Designing a minibinder for a bacterial CBS domain-containing protein

How can a small protein hold a surface where exposed loop backbone, oily side chains and charges of both signs lie close together? Polar groups give up water when they are buried and need new partners, while nonpolar groups need a matching shape. That is the problem posed by this site on the target, a CBS domain-containing protein from bacteria.

Target sequence: MKVKEVMRPRADVINADHTVEEAAKMMAKGDYGSLPVEREDKMVGMITDRDIVVRVVARGLDPADTKVSECMTEGINYCYDDDDVAVVGQSMISFKIRRMPVINRSKRLIGMLSLGDIANRAQNKNLSHDILSHVSH

Starting minibinder, 82 residues: DDDMELLGEGTKPLSEDGRRFRKSRLYRFRDDDDPDKDYYALDIDYMYRDDNGDAFIVQKFIYMFDDEEKARERAREYGINV

The two are predicted to dock like this:
Amino acid sequence: MKVKEVMRPRADVINADHTVEEAAKMMAKGDYGSLPVEREDKMVGMITDRDIVVRVVARGLDPADTKVSECMTEGINYCYDDDDVAVVGQSMISFKIRRMPVINRSKRLIGMLSLGDIANRAQNKNLSHDILSHVSH
Amino acid sequence: DDDMELLGEGTKPLSEDGRRFRKSRLYRFRDDDDPDKDYYALDIDYMYRDDNGDAFIVQKFIYMFDDEEKARERAREYGINV
């Protein structure tokens, strides 16, 4: 089973040149602590609620005047749409990653994979039982 | 994959027993939507070698850039001679 068969084909993303305030509003509305950051449909980083607290609020910067690119994290855990979902799911469990950006071989961001989506759509697989056990803890 | 040019690669041991190691590869590529602009991807694969000698990717990271100097500088931090 491939990641593209399980992933959500739309991802909530923020443009690198948008404000930290907009990113924070998206996190609050979507009830999640991180967003992929894109520029020209390419993933250039991730911004987290910790990035905002430590790199913006703690430094006395105004979230309305600070660009996402100024405080984002550039190195990103990722998977390809043609990756084996069982392998990716096991990696996500091992590193406690609940959501992972999905790119194609042209390096375009094309979706998001969650442990919940793996468990729901791959319930016939031994991996889904392992995932549900780890997530329930 | 056909669109990507490998600029360099490196391997670094991460454990004394050689079971954990990191493979890094810097690519240059062009987007069909922007054929006159180069983009760069630095793929970082964290690897584990089992008792049978088979290697598995445990975790993957990527950095993406539209600036060659920034891409090459980050690649050098990962042991790529570029």
């Amino acid at each position: 089973m491939k990641v593209k068969e399980v992933m959500r084909p739309r991802a909530d993303v923020i443009n690198a040149d948008h404000t930290v305030e907009e990113a924070a509003k998206m996190m609050a509305k979507g009830d999640y602590g991180s967003l992929p950051v894109e520029r020209e449909d390419k993933m250039v980083g991730m911004i987290t609620d910790r990035d905002i607290v430590v790199r913006v609020v703690a430094r006395g910067l105004d979230p309305a005047d600070t660009k996402v690119s100024e405080c984002m994290t550039e190195g990103i855990n990722y998977c390809y749409d043609d990756d084996d979902v069982a392998v990716v799911g096991q990696s996500m469990i091992s590193f406690k990653i609940r959501r992972m950006p999905v790119i194609n071989r042209s390096k375009r961001l094309i979706g998001m994979l969650s442990l919940g989506d793996i468990a729901n759509r791959a319930q016939n697989k031994n991996l889904s039982h392992d995932i549900l056990s780890h997530v329930s803890h | 994959d056909d669109d990507m040019e490998l600029l360099g690669e490196g391997t670094k041991p991460l454990s004394e027993d050689g079971r954990r190691f990191r493979k890094s590869r810097l690519y240059r590529f062009r987007d069909d939507d922007d054929p006159d602009k180069d983009y760069y991807a630095l793929d970082i694969d964290y690897m584990y070698r089992d008792d049978n000698g088979d290697a598995f990717i445990v975790q993957k990271f990527i950095y993406m850039f539209d600036d060659e100097e920034k891409a090459r500088e980050r690649a050098r931090e990962y042991g790529i001679n570029v």

Every structure here, and every verdict on whether binding rises, falls or holds, is computed rather than measured. Each step makes one or more swaps in the binder and is compared with the template, the best design so far.

1. Problem: Can I order Asp1Asn without worrying about losing binding? Solution: Yes, binding is predicted to hold steady. Asp1, in the binder's opening loop, has no lasting contact with the target, and the uncharged asparagine only grazes target Arg105. This peripheral charge seems to matter little, and the template is unchanged.

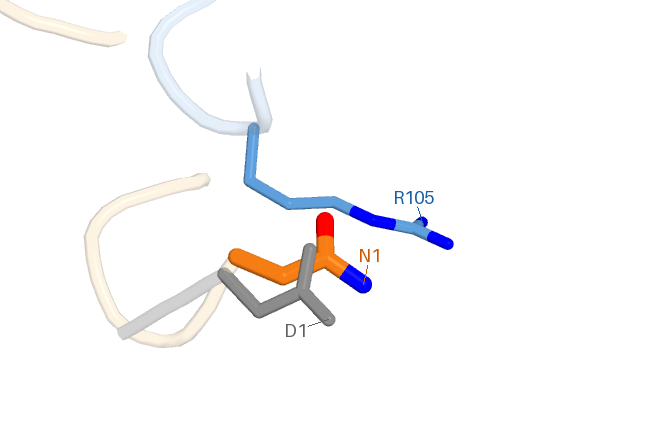
Asp1Asn near target Arg105, with the old side chain in gray, the new one in orange and the target in blue. Only one of the repeated predictions is pictured each time, with dashes for its possible hydrogen bonds; the text counts only contacts that most of the models share.

2. Problem: Is the Val58Phe variant's binding stronger or weaker? Solution: Neither; it is predicted to be about equal. On the binder's fourth strand, either residue rests against target Phe95 and makes a backbone hydrogen bond with target Ser91. The larger ring finds no new partner, which may be why it adds nothing. The template keeps valine.

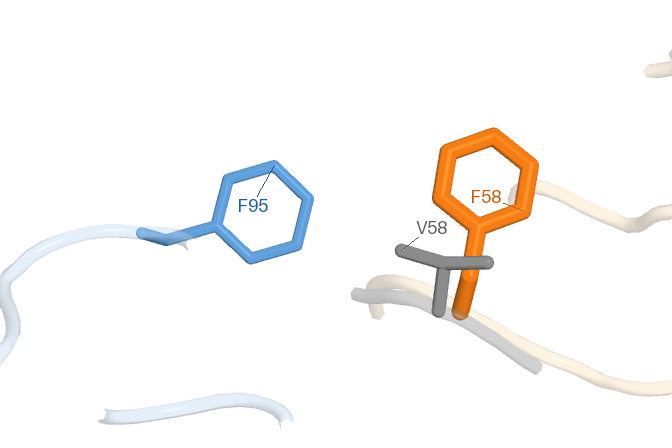
Val58Phe beside target Phe95.

3. Problem: State whether combining Asp34His, Lys37Tyr, Lys60Phe and Ile62Phe is favourable or unfavourable for binding. Solution: Strongly unfavourable in the prediction. Binder loop residues Asp34 and Lys37 have no steady contacts, but on the fourth strand Lys60 and Ile62 pair their backbones with target Tyr78 and Ile76, respectively. Phenylalanine cannot replace the salt bridge from Lys60 to target Asp83, a plausible cost. Still, the variant cannot be placed reliably on the target, and no single swap can be blamed. None is kept.

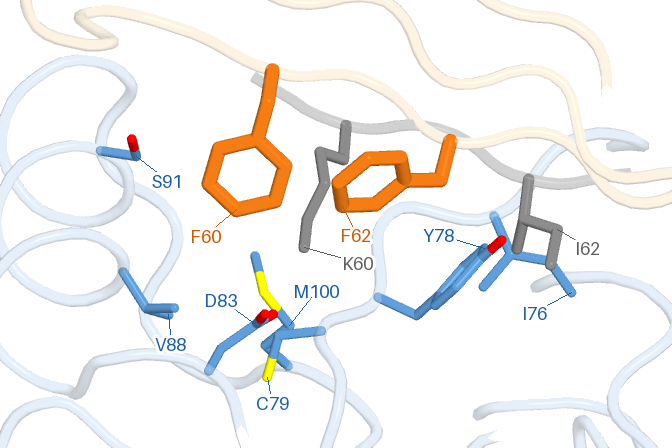
Lys60Phe and Ile62Phe with target residues including Ile76, Tyr78 and Asp83.

4. Problem: Can I order Gln59Asn without losing binding? Solution: Yes, binding is expected to stay level. Gln59, on the binder's fourth strand, lies against target Asn77 and Phe95. The shorter amide still meets Phe95 and hydrogen-bonds to target Asn77 and Ser91, while binder Val58 loses touch with Phe95. The new bonds bring no apparent net gain, so the template stands.

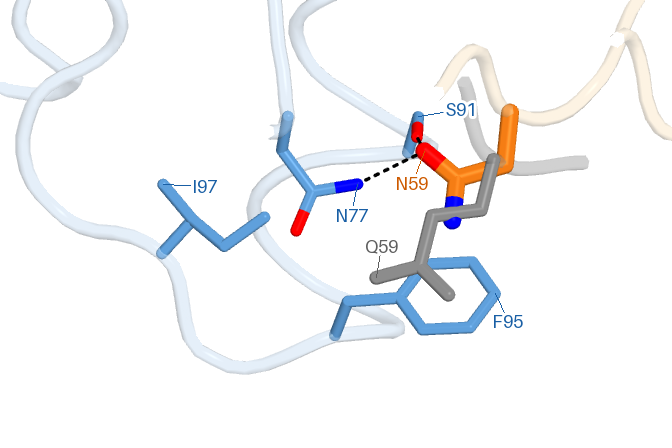
Gln59Asn among target Asn77, Ser91, Phe95 and Ile97.

5. Problem: Pick the word for binding with Gln59Val, Lys60Met, Ile62Arg and Tyr63Phe: stronger or weaker? Solution: Much weaker, as modelled, with no trustworthy bound arrangement. All four lie on the binder's fourth strand. Together they remove an amide beside target Asn77, the charge paired with target Asp83 and the hydroxyl of a ring beside target Glu74, and put a charge where isoleucine meets target Tyr78. Their effects cannot be separated, and the set is dropped.

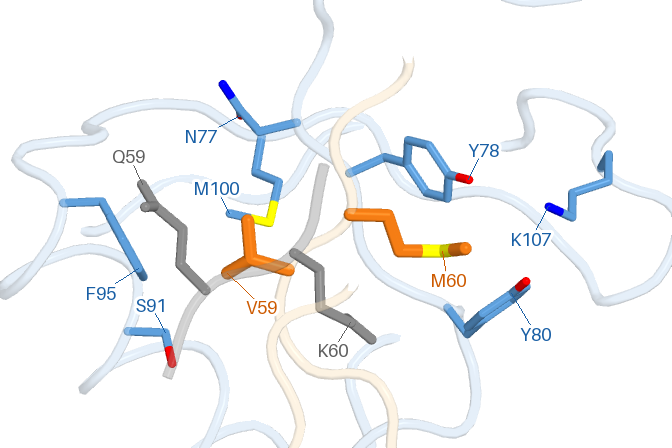
Gln59Val and Lys60Met with target residues including Asn77, Tyr78, Tyr80 and Phe95.

6. Problem: State whether Phe61Pro is favourable or unfavourable for binding. Solution: Predicted to be highly unfavourable. Binder Phe61 covers target Ile76 and Asn77, between the two residues that pair with the target's backbone. Proline removes the aromatic ring, lacks a backbone NH and fits strands poorly, so it probably distorts this stretch. No dependable complex emerges, and Phe61 stays.

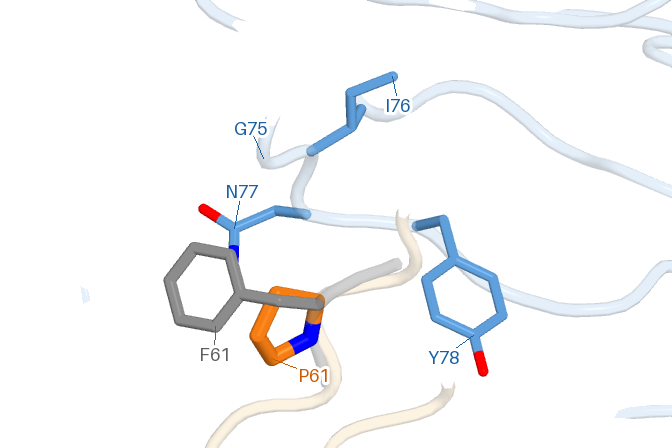
Phe61Pro laid onto the template's pose, beside target Gly75, Ile76, Asn77 and Tyr78.

7. Problem: Can I order Gln59Arg without worrying about binding? Solution: Yes, binding is predicted to improve. Arginine keeps the contact with target Phe95 and hydrogen-bonds to target Asn77, which loses its bond to binder Lys60. Asparagine also bonds to Asn77 without benefit, so that bond alone is an unlikely explanation. A long, positive side chain may suit the aromatic ring of Phe95 better. This variant becomes the template.

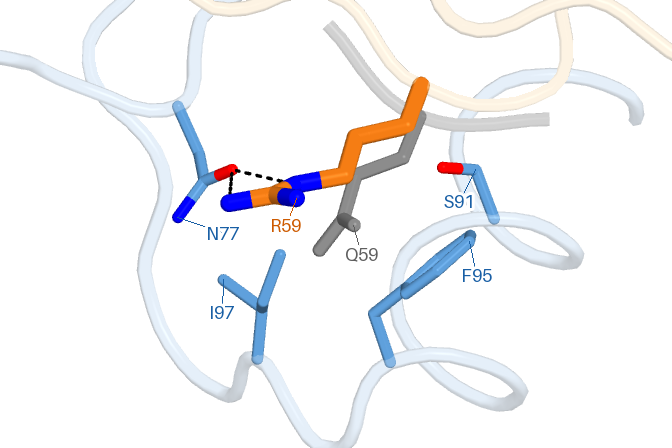
Gln59Arg among target Asn77, Ser91, Phe95 and Ile97.

8. Problem: Is the Ile62Asn variant's binding stronger or weaker? Solution: Far weaker, by prediction. Binder Ile62 pairs its backbone with target Ile76 and nestles against target Tyr78 and Lys107. Asparagine keeps only Tyr78, now hydrogen-bonding to its backbone, and the binder shifts on the target. A small polar group seems ill suited to this largely oily spot. The swap is discarded.

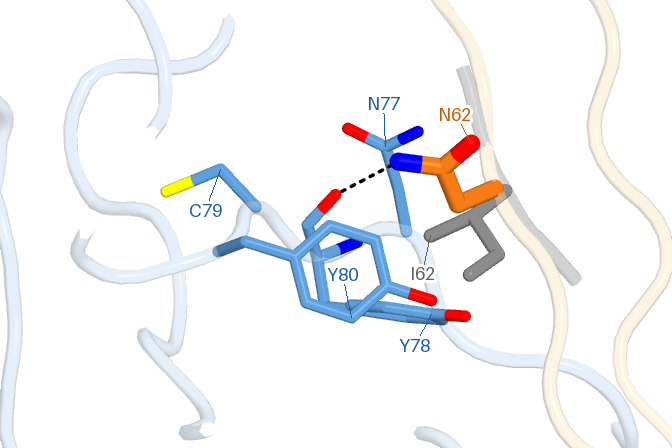
Ile62Asn with the old binder laid onto the new pose, near target Asn77, Tyr78, Cys79 and Tyr80.

9. Problem: State whether Tyr63His is favourable or unfavourable for binding. Solution: Unfavourable, as computed. Both rings lie against target Glu74 and Gly75, and histidine also reaches target Val44. Elsewhere, binder Phe29 and Tyr39 let go of target Ser106 while contacts with target Lys42 appear. These exchanges do not clearly explain the loss. The template retains tyrosine.

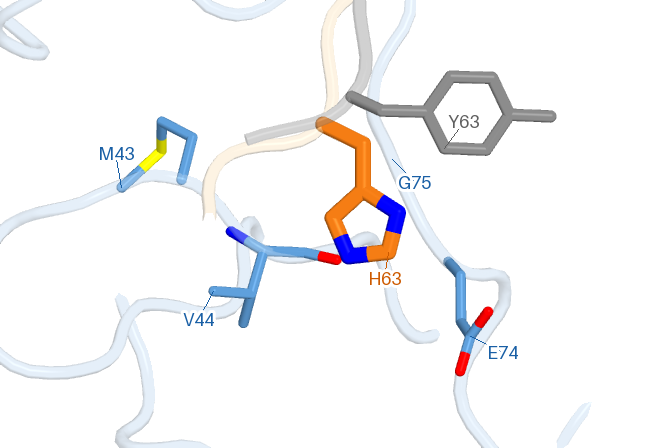
Tyr63His with target Met43, Val44, Glu74 and Gly75.

10. Problem: Can I order Arg74Ala without losing binding? Solution: No, predicted binding drops sharply. Arg74, on the binder's helix, forms a salt bridge with the target's Glu74. Alanine has neither the reach nor the charge, and the variant's position on the target becomes uncertain. The bridge may be an important anchor, so arginine remains.

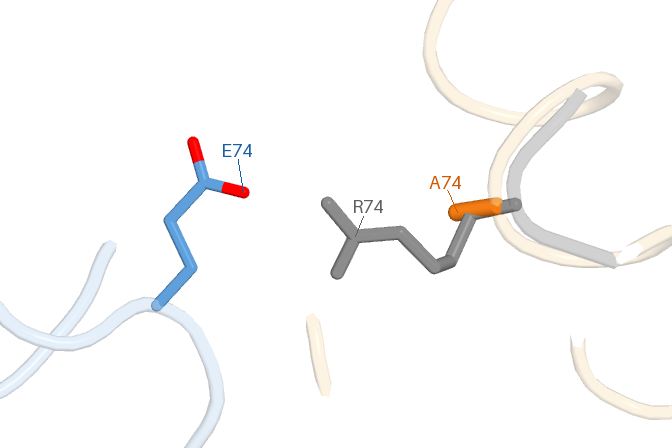
Arg74Ala laid onto the template's pose, opposite target Glu74.

11. Problem: Pick the word for binding with Asp1Pro, Phe29Asp, Lys60Glu and Arg74Ala: stronger or weaker? Solution: Predicted to be much weaker, with no reliable docking. Binder Asp1 only brushes target Ser106, while Phe29, on the second strand, leans on target Ser106 and Lys107. Lys60Glu would set an acid against target Asp83. Since Arg74Ala is very damaging alone, the share of the other swaps is unknown. The template is unchanged.

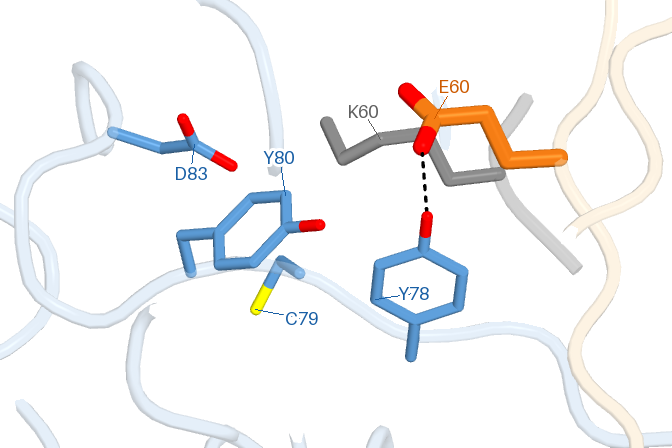
Lys60Glu with target Tyr78, Cys79, Tyr80 and Asp83.

12. Problem: State whether combining Phe29Tyr, Arg59Gln, Ile62Phe and Met64Val is favourable or unfavourable. Solution: Unfavourable for modelled binding. Binder Phe62 keeps the backbone pairing and adds packing against target Met43, Ile76 and Ile103. However, binder Val64 loses methionine's contact with Met43, Tyr29 merely skims the target, and Gln59 undoes the helpful swap of step 7. Those losses could mask a benefit at position 62, but this step cannot show one. Nothing is carried forward.

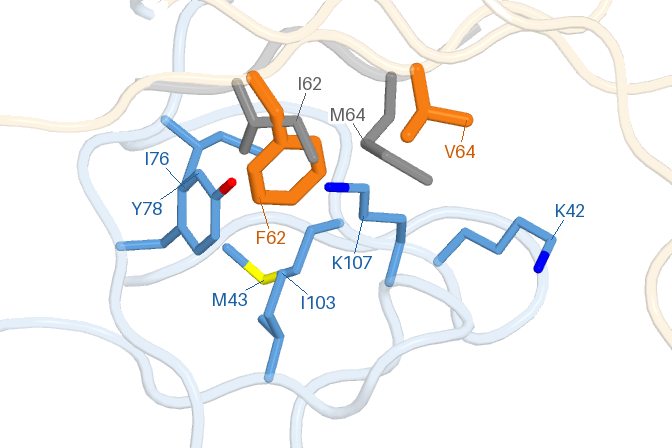
Ile62Phe and Met64Val with target Lys42, Met43, Ile76, Tyr78, Ile103 and Lys107.

13. Problem: Can I order Lys60Asp without worrying about binding? Solution: No, binding is expected to fall steeply. Binder Lys60 stretches along target Tyr78 and Tyr80 and pairs its charge with target Asp83. Aspartate is short and negative, so it probably sacrifices that packing and repels Asp83, although there is no dependable structure to check. The template keeps lysine.

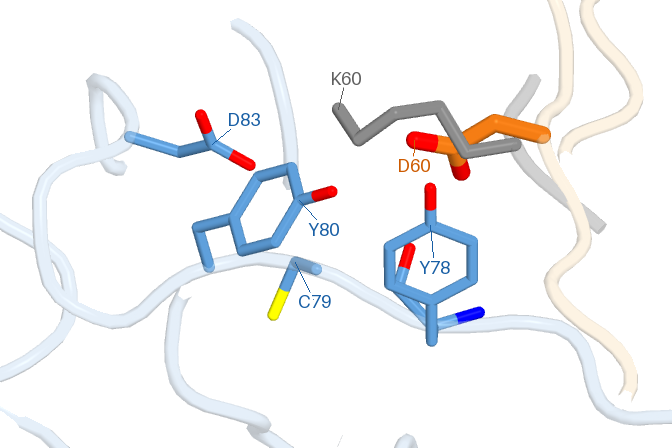
Lys60Asp laid onto the template's pose, near target Tyr78, Cys79, Tyr80 and Asp83.

14. Problem: Is the Ile62Met variant's binding stronger or weaker? Solution: Far stronger, by prediction. Methionine preserves the backbone pairing with target Ile76 and the contact with target Tyr78, and trades target Lys107 for packing against target Ile76 and Ile103. Its flexible, unbranched chain plausibly fits this hydrophobic patch better. Binder Asp31 and Lys37 also gain salt bridges to target Lys42 and Glu40, respectively. This variant becomes the template.

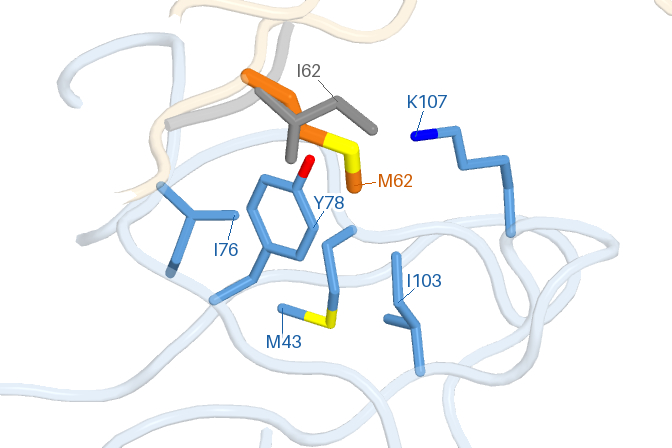
Ile62Met among target Met43, Ile76, Tyr78, Ile103 and Lys107.

15. Problem: State whether combining Asp1Ser, Tyr48Glu, Lys60Arg and Phe65Tyr is favourable or unfavourable. Solution: Favourable for computed binding. Binder Tyr65 hydrogen-bonds to target Glu74, where phenylalanine has no steady contact. Binder Arg60 keeps lysine's contacts with target Tyr78, Tyr80 and Asp83, though it approaches the like charge of target Arg105. Binder Ser1 just grazes Arg105, and position 48 has no lasting contact either way. The new hydrogen bond may help, but no swap is isolated. All four enter the template.

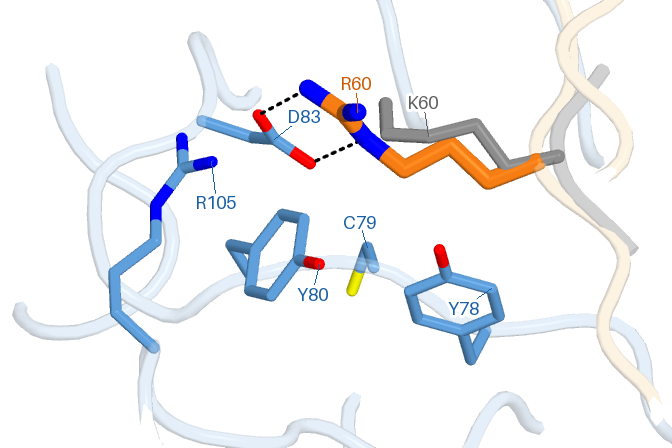
Lys60Arg with target Tyr78, Cys79, Tyr80, Asp83 and Arg105.

16. Problem: Can I order Asp31Gln, Arg60Gln, Phe61Leu and Met62Leu together without losing binding? Solution: No, a large drop is predicted. In a binder loop, Gln31 reduces the salt bridges with target Lys42 and Arg108 to hydrogen bonds. Along the fourth strand, Gln60 loses target Asp83 and Tyr80, Leu61 loses target Asn77, and Leu62 no longer reaches target Met43 or Ile103. Charge pairing and packing both thin out, so the cost cannot be assigned to one swap. The template stands.

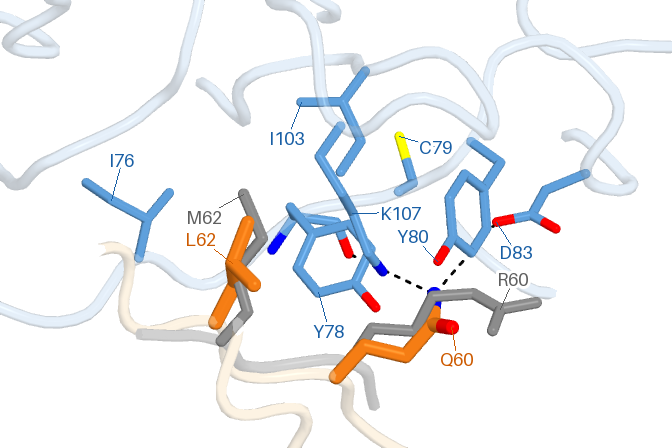
Arg60Gln and Met62Leu with target residues including Ile76, Tyr78, Tyr80, Asp83 and Ile103.

The best design is the template from step 15, which is predicted to bind far better than the start. It carries Asp1Ser, Tyr48Glu, Gln59Arg, Lys60Arg, Ile62Met and Phe65Tyr.

Final sequence: SDDMELLGEGTKPLSEDGRRFRKSRLYRFRDDDDPDKDYYALDIDYMERDDNGDAFIVRRFMYMYDDEEKARERAREYGINV

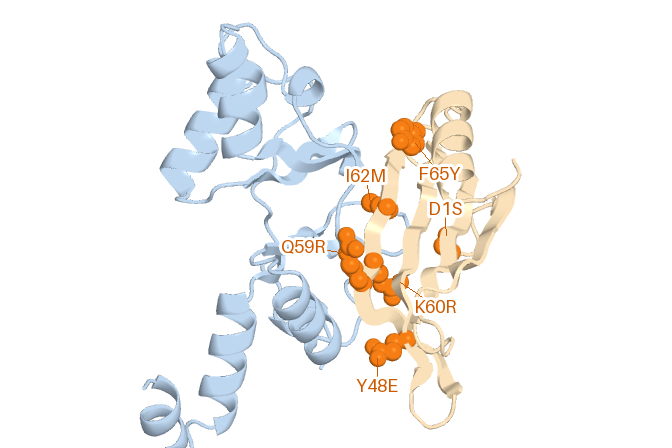
The final complex, with the target in pale blue, the binder in pale orange and side chains that differ from the start as orange spheres.

What does this target want from a binder? The predictions favour a strand whose positions 60 and 62 pair backbone to backbone with target Tyr78 and Ile76. Along that strand they favour arginine at 59 beside target Asn77 and Phe95, a long positive side chain at 60 for target Asp83, and methionine at 62 to reach target Met43, Ile76 and Ile103. They also favour keeping phenylalanine at 61 and tyrosine at 63, while tyrosine at 65 is a plausible but unproven help.

Around the strand, the favoured design matches charges: binder Arg74 meets target Glu74, binder Asp31 meets target Lys42 and Arg108, and binder Lys37 meets target Glu40. Of these, only Arg74 is tested by a swap of its own. The predictions argue against an acid at 60, proline at 61, asparagine at 62, histidine at 63 and trimming Arg74 to alanine, and they give no reward for the extra bulk of phenylalanine at 58.